Fitting a helical minibinder to a DUF1844 domain

A helical protein surface that mixes hydrocarbon with charge sets a binder two chemical tasks at once. Nonpolar side chains must be covered closely enough to exclude water, while any charged or amide group that is covered along with them needs a partner to replace the water it loses. The target here, a bacterial DUF1844 domain-containing protein, presents such a surface to a minibinder of 71 residues. All the structures and binding outcomes that follow are computed predictions, and none has been measured.

The target sequence is: MSAGDERDVHFLGLVFSLHAAAMQQLGKLVSPLSGQTERDLGAARQTIDLLESLSRKTRGNLSRDEERALQDILTQLRLNYVDERKKGETTPAPDAATEAPRAASDSAD

The starting binder is: SRTPAERRELIPFLRGRLPASEELREIADLVVEEDPTGEARLKRRQVNAALDYNDRKARRRIRELEALNAQ

A model of the two together, with the target as the first chain:
């Protein structure tokens, strides 16, 4: 009846593996297999969606440490994902003067 | 482009990320203590690297927002 109070290191290991995968897909960690960053925002979104699904599916059945880890990781990944998407909305400026606006609405004047 | 009111809300949110990172480091240590494998130690190393990146980013943003508030 109270199995959800006990810390499950295998569940936490899964959460940490997904955290690392998402950070690699965001280009912020080097992949241990390739030795390089592997930026893929579509894959990062899918990994975040998976963690969100785990959060819903395990609701009411996590220990305090598991709940904290999962929610803190989701908060961090969402912030990083938004920041990386904003970078993809602008073209790289070669020397600065021709930098494209991120969104037309902010500088329509 | 943020208003002073938006900066006042964002700074405490970013400051809250730092103790959250410390909690995650502690939890990652507990996982290695209970499952002391090379795989678990690699996962801890990756978690710590991600937290170091996030903490540096949060501290930089806090400094930038505080400088704007001082103007």

In the starting model, the binder's first helix runs past target Leu79, Thr75 and Asp72 toward Leu12, Val9 and Arg7. Its second helix passes from target Gly13 and Phe16 by way of Met23 to Asn80 and Asp83. Every replacement is made in the binder, and each variant is built on and compared with the running best, which at first is the starting design.

The first variant is Leu24Lys/Tyr53Phe. Leu24, in the first helix, lies against target Ala69, Asp72 and Ile73, while Tyr53, in the second, meets target Met23 and Lys28. Predicted affinity decreases sharply, and the model cannot place the binder with confidence. Putting a charged amine against alanine and isoleucine is probably costlier than removing a hydroxyl from tyrosine, but the pair does not separate the two effects.

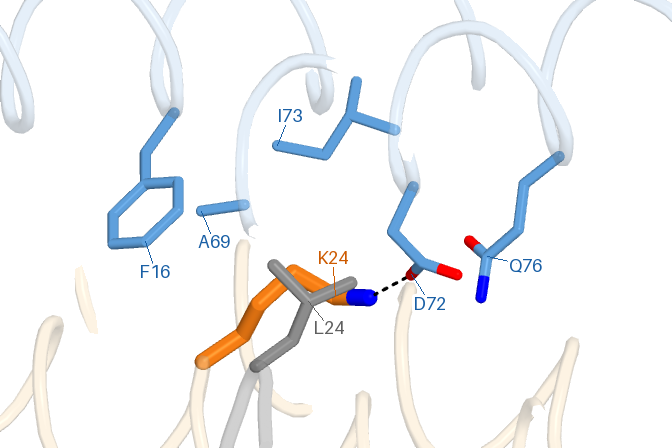
Leu24Lys near target Phe16, Ala69, Asp72, Ile73 and Gln76, with the old side chain in gray, the new one in orange and the target's residues in blue. Here and below, any dashes link polar atoms that lie close in one sampled model; some don't hold up in repeat predictions, and the text doesn't count them.

Ala50Met/Tyr53Trp enlarges two second-helix residues that both touch target Met23. This variant comes out far behind in the prediction. Met50 reaches target His19, Ala20, Met23 and Leu29, and Trp53 keeps the tyrosine's partners, but binder Gln46 loses target Ala20 and binder Lys57 fits less closely against target Asp83. A new salt bridge from binder Arg61 to Asp83 does not make up the difference. The added bulk may shift the helix out of its seat.

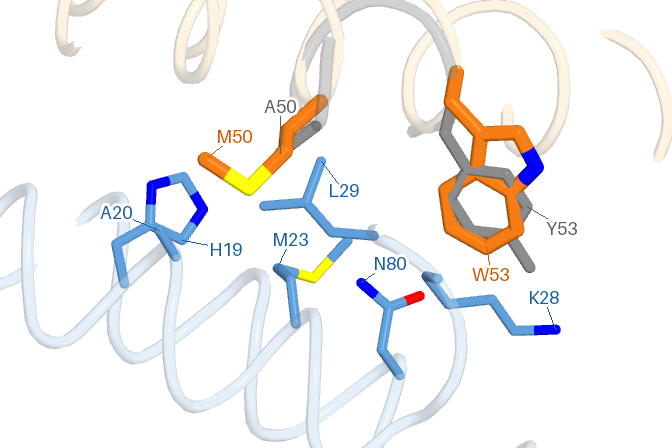
Ala50Met/Tyr53Trp with target His19, Ala20, Met23, Lys28, Leu29 and Asn80.

Ala20Leu/Val47Met lengthens one small side chain in each helix. Binder Ala20 sits against target Asp72, and Val47 against the ring of target Phe16. The result is a large decrease in predicted affinity, with no reliable bound arrangement. Both original residues already reach the target, so there may be little room for longer ones.

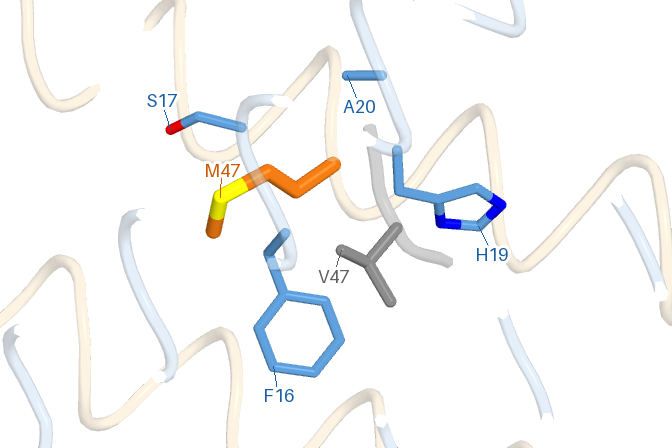
Val47Met with target Phe16, Ser17, His19 and Ala20.

In Asp35Tyr/Lys57Ile, the first replacement falls in the loop between the helices, where Asp35 only grazes target Val9. The second removes a lysine that hydrogen-bonds to target Asn80 and forms a salt bridge with target Asp83. The prediction puts the variant far behind. Tyr35 gains contact with target Val9 and His10, but Ile57 finds no lasting partner. Isoleucine can neither donate a side-chain hydrogen bond nor balance a carboxylate, which plausibly outweighs any gain at the loop.

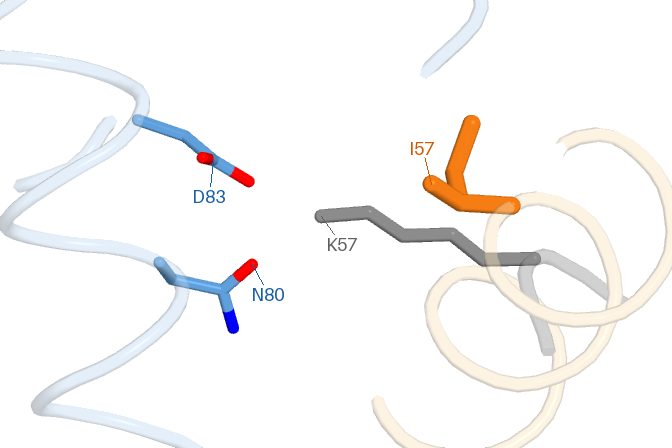
Lys57Ile with target Asn80 and Asp83.

Glu34Phe/Ala49Ile adds hydrocarbon at two places. Glu34, at the end of the first helix, pairs with target Arg7 and touches target Val9, while Ala49 just brushes target Leu29. Predicted affinity decreases. Phe34 retains Val9 and Ile49 settles against Leu29, but the salt bridge is gone, binder Val31 loses Val9, and binder Lys57 loosens against target Asp83. The new nonpolar contact appears to be a poor exchange for these losses.

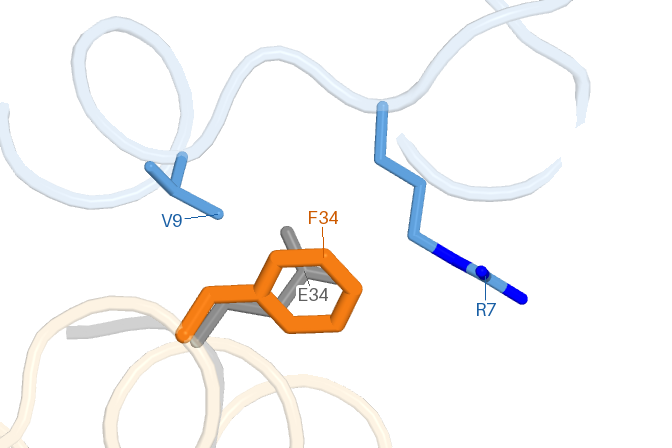
Glu34Phe with target Arg7 and Val9.

Asp35Val/Gln46Asn changes the loop aspartate at the fringe of target Val9 and shortens the glutamine that rests on target Ala20. It comes out far behind, and the prediction yields no trustworthy complex. There are no new contacts to explain this, although β-branched valine may suit the loop poorly and asparagine generally favors a helix less than glutamine does.

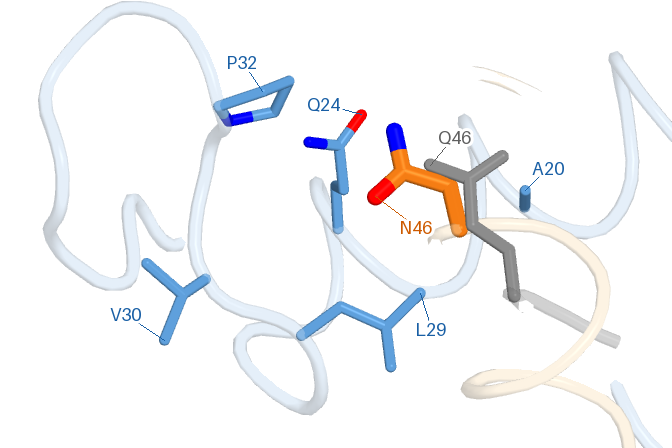
Gln46Asn with target Ala20, Gln24, Leu29, Val30 and Pro32.

Glu34Phe/Lys57Asp alters both the glutamate paired with target Arg7 and the lysine paired with target Asn80 and Asp83. Predicted affinity decreases steeply, and the binder's position becomes uncertain. Phe34 was less damaging in the company of Ile49, so suspicion falls on Asp57, which would bring a negative charge up to the target's own carboxylate.

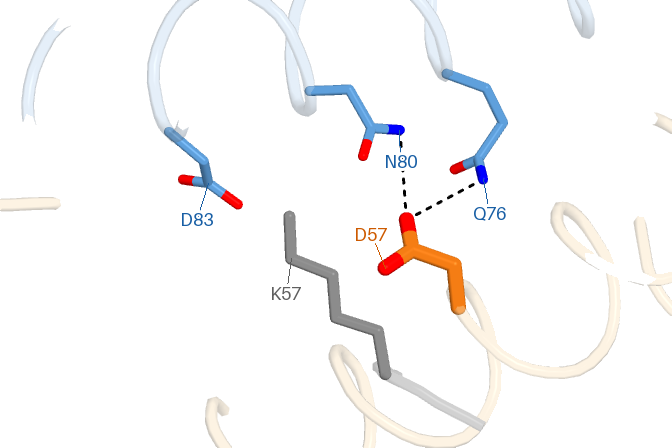
Lys57Asp with target Gln76, Asn80 and Asp83.

Leu30Ile/Gln46His replaces a leucine lying against target Arg7 and the glutamine on target Ala20. Predicted affinity is essentially unchanged, and the running best stays as it is. Ile30 keeps Arg7, while His46 keeps Ala20 and adds target Pro32. Both positions seem to tolerate a substitute of similar size and character.

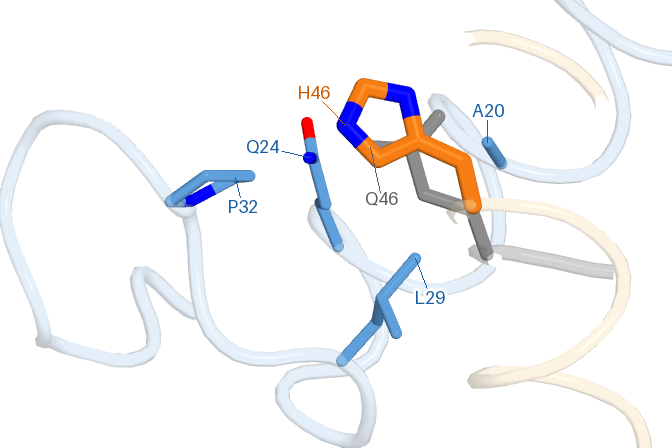
Gln46His with target Ala20, Gln24, Leu29 and Pro32.

Leu24Ser/Tyr53Glu returns to the leucine over target Ala69, Asp72 and Ile73 and the tyrosine beside target Met23 and Lys28. The variant falls far behind in the prediction, without a dependable binding geometry. Glutamate could in principle pair with Lys28, but both replacements give up nonpolar surface. As with Lys24, a polar residue at position 24 is a likely liability, though it is again accompanied by a change at 53.

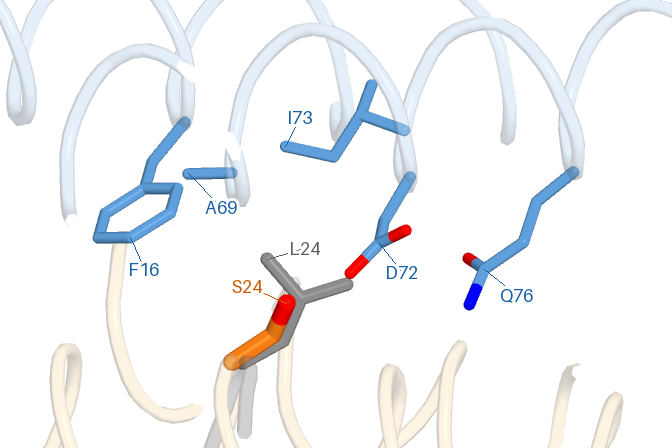
Leu24Ser, with the variant laid onto the earlier design's pose, near target Phe16, Ala69, Asp72, Ile73 and Gln76.

Arg17Trp/Leu30Phe puts aromatic rings at two places along the first helix. Arg17 forms a salt bridge with target Asp72 and lies along target Thr75, and Leu30 touches target Arg7. A large decrease in predicted affinity follows. Trp17 spreads over target Thr75, Gln76 and Leu79, and Phe30 adds target Leu12, but the pairing with Asp72 is lost. Covering more surface apparently does not repay the loss of that polar partner.

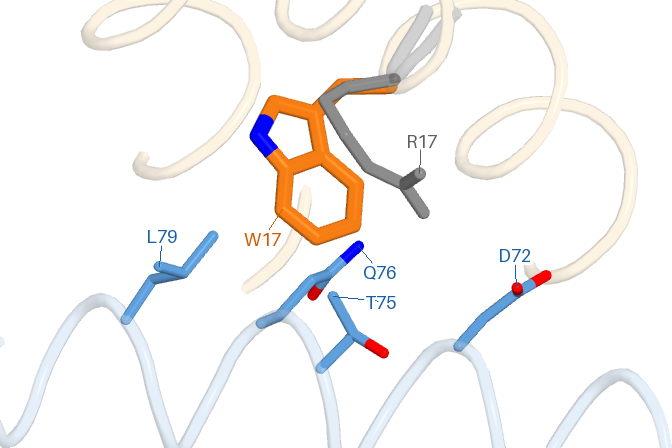
Arg17Trp with target Asp72, Thr75, Gln76 and Leu79.

Glu26Arg/Lys43His reverses the charge of a first-helix residue that has no persistent target contact, and replaces a second-helix lysine that touches target Gly13 and hydrogen-bonds to target Ser17. This variant comes out ahead in the prediction and becomes the running best. His43 lies against Gly13 and Ser17 and also reaches target Phe16, while binder Asp35 closes on target Val9. A compact ring may fit well over the space that glycine leaves open. Arg26 has no steady partner in this model, but it could help by making the binder less negative near target Asp65.

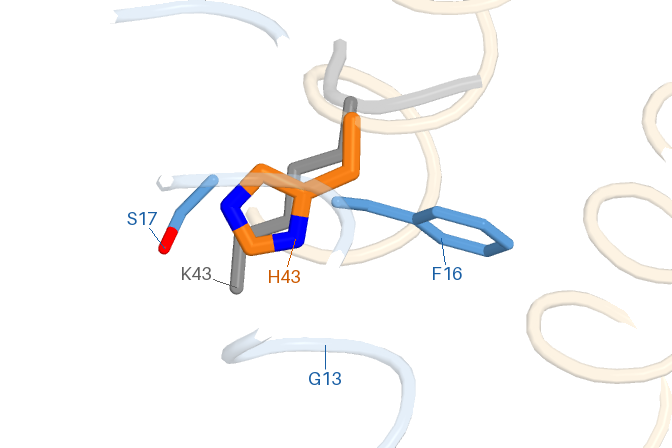
Lys43His with target Gly13, Phe16 and Ser17.

Arg17Tyr/Ile27His is built on this new design. Here Arg17 touches target Thr75 and engages target Asp72 through both a salt bridge and a backbone hydrogen bond, and Ile27 nestles among target Leu12, Phe16, Asp65 and Ala69. Predicted affinity decreases greatly, leaving no well-defined complex. Tyrosine lacks the arginine's charge, and histidine brings polar nitrogens into a mostly nonpolar hollow, so either could be responsible.

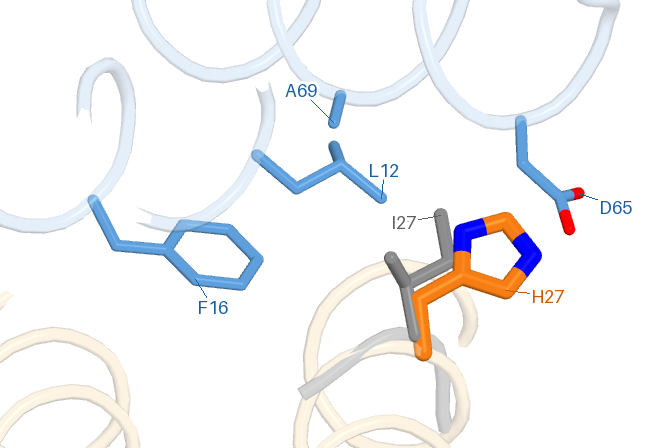
Ile27His, with the variant laid onto the earlier design's pose, near target Leu12, Phe16, Asp65 and Ala69.

Leu30Ala/Glu33Arg trims a leucine that now only skims target Arg7 and Asp65, and reverses the charge of a glutamate that makes no regular contact. Predicted affinity increases, and both replacements are carried forward. Ala30 sits against Arg7, while Arg33 remains unengaged. Binder Leu24 trades target Asp72 for Phe16, and binder Arg26 moves near the like charge of Arg7. A smaller residue at 30 may let the helix settle closer, which would fit the neutral outcome with isoleucine and the poor one with phenylalanine, but the contacts do not establish the cause.

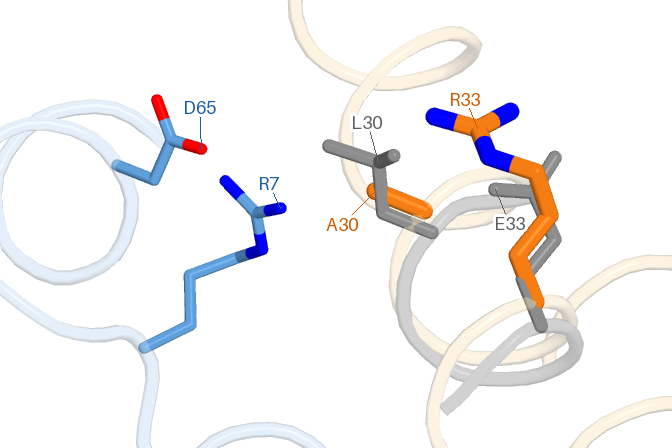
Leu30Ala/Glu33Arg with target Arg7 and Asp65.

Asp35Asn/Leu51Ser neutralizes the loop residue now resting on target Val9 and shrinks a second-helix leucine that only grazes target Gln76. The prediction places it ahead, making it the running best. Asn35 keeps Val9, and Ser51 has no stable target contact. Binder Arg17 takes up a hydrogen bond to Gln76 as binder Asn54 gives one up, binder Ala20 meets target Asp72, and binder Leu24 leaves target Phe16. Asparagine may preserve the loop's shape, as tyrosine and valine might not, while removing a charge beside hydrocarbon. Ser51 could equally contribute by allowing the rearrangement around Gln76.

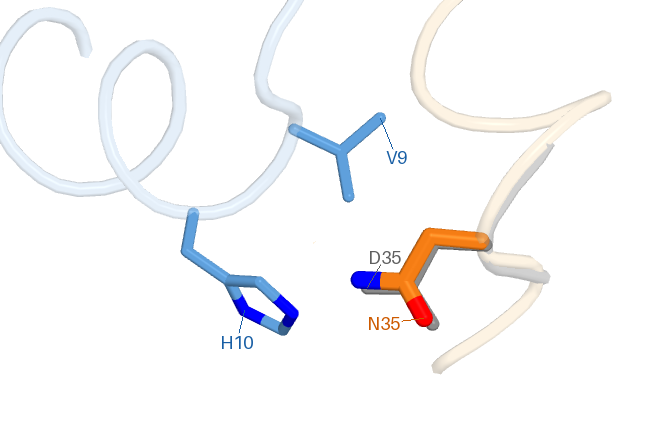
Asp35Asn with target Val9 and His10.

Phe13Leu/Glu23Asp shortens two first-helix residues. Phe13 covers target Leu79, and Glu23 lies along target Arg68, near the like charge of target Asp65. The variant comes out behind in the prediction. Asp23 forms a salt bridge with Arg68 but approaches target Asp72, Leu13 no longer holds Leu79, and binder Arg17 loses its hydrogen bonds to Gln76 and the Asp72 backbone. The phenyl ring may be needed to steady this end of the helix.

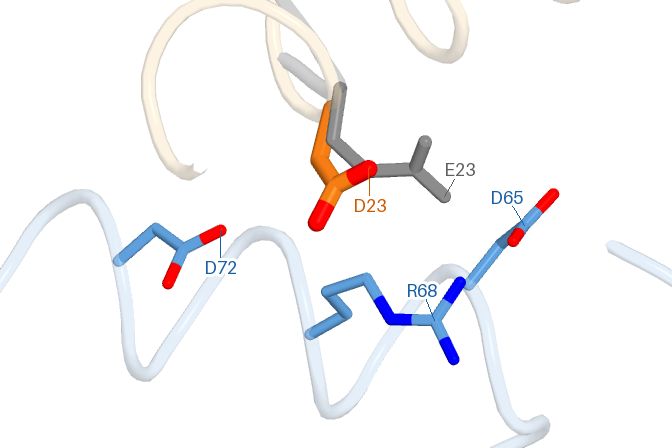
Glu23Asp with target Asp65, Arg68 and Asp72.

Phe13Val/Glu34Gln again replaces the ring on target Leu79, and removes the charge from the glutamate that contacts target Arg7 and Val9. Predicted affinity decreases. Gln34 keeps Val9 and hydrogen-bonds to the side chain and backbone of Arg7, but Val13 falls short of Leu79. Binder Arg17 loses the same hydrogen bonds as before, along with target Thr75. Seeing this with both smaller residues at 13 strengthens the inference that phenylalanine supports its neighbor, although the lost salt bridge may also count.

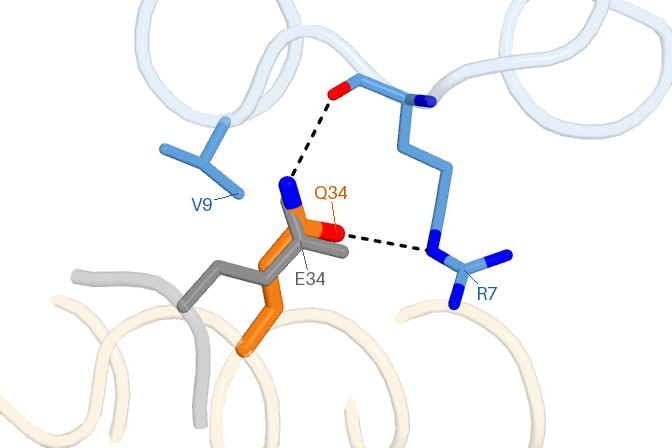
Glu34Gln with target Arg7 and Val9.

Ser21Phe/Glu34Asp enlarges a first-helix serine with no consistent target contact and shortens the glutamate at target Arg7 and Val9. The prediction comes out about level, so neither replacement is kept. Phe21 reaches target Gln76, while Asp34 preserves the salt bridge but gives up Val9, and binder Gln46 loses target Leu29. Charge may matter more than length at 34, unless the new ring is masking a loss.

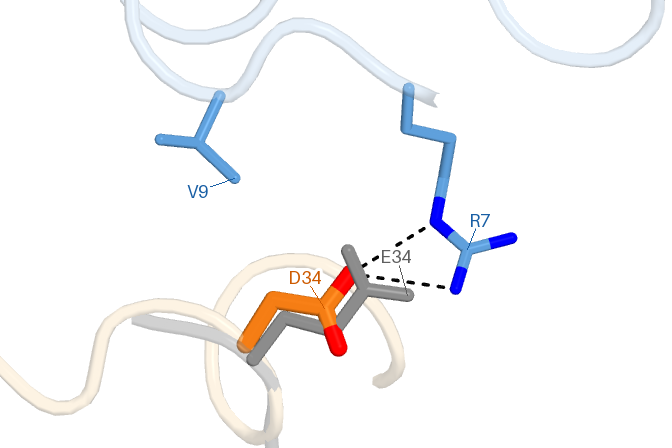
Glu34Asp, with the old binder laid onto the new pose, beside target Arg7 and Val9.

Arg17Leu/Glu34Arg replaces the arginine that touches target Thr75 and hydrogen-bonds to Gln76 and the Asp72 backbone, together with the glutamate paired with target Arg7. Predicted affinity decreases. Leu17 contacts target Leu79 instead, and Arg34 lies against target Glu6 rather than Arg7 and Val9. Leucine cannot supply the side-chain hydrogen bonds, and arginine would be repelled by Arg7, so both probably contribute.

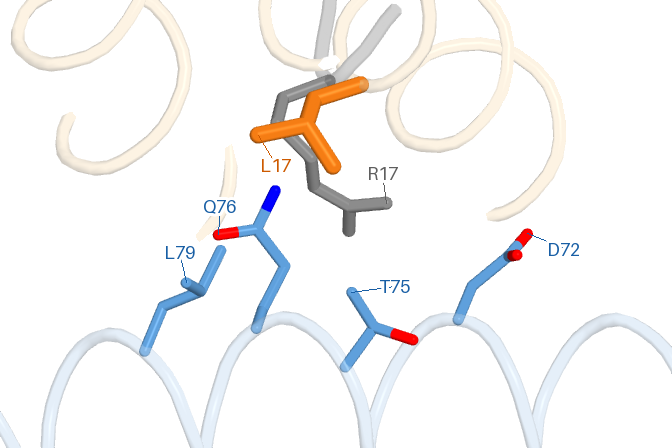
Arg17Leu with target Asp72, Thr75, Gln76 and Leu79.

The best design overall is therefore the one completed by Asp35Asn/Leu51Ser, carrying Glu26Arg/Leu30Ala/Glu33Arg/Asp35Asn/Lys43His/Leu51Ser relative to the start. It comes out far ahead of the starting binder in the prediction, and its interface is modelled with confidence. In that model Arg26 forms a salt bridge with target Asp65, while remaining close to the like charge of target Arg7.

Its sequence is: SRTPAERRELIPFLRGRLPASEELRRIADAVVRENPTGEARLHRRQVNAASDYNDRKARRRIRELEALNAQ

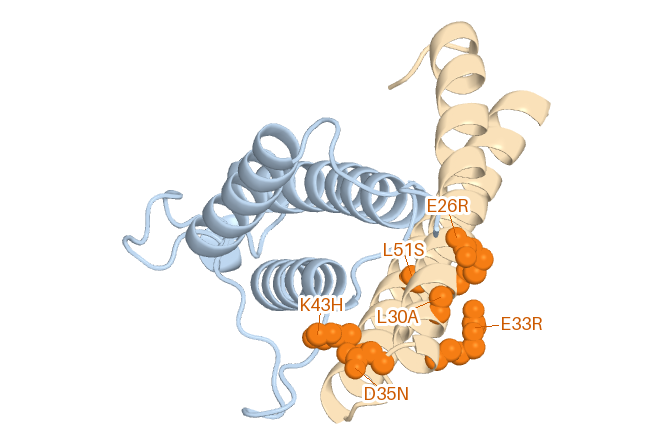
The whole final complex, with the target in pale blue, the binder in pale orange and the side chains that differ from the start as orange spheres.

Because the replacements came in pairs, the preferences of single positions are inferences. For the nonpolar center of this site, the predictions favor aliphatic binder residues: Leu24 against target Ala69 and Ile73, Ile27 and Val31 around target Leu12, and Ala28 and Val47 against target Phe16. They favor keeping Phe13 over target Leu79 and Tyr53 beside target Lys28, small residues at binder positions 20, 30 and 50, histidine at 43 over target Gly13, and asparagine at 35 beside target Val9.

Around that center, the predictions favor matched polar groups: binder Arg17 donating hydrogen bonds to target Asp72 and Gln76, an acid at 34 for target Arg7, and binder Lys57 for target Asn80 and Asp83. They disfavor polar residues at 24 or 27, extra bulk where a small side chain already meets the target, and like charges brought together at 34 or 57. Most consistently, they disfavor exchanging one of those polar partners for a hydrophobic side chain, even when the substitute touches more of the target.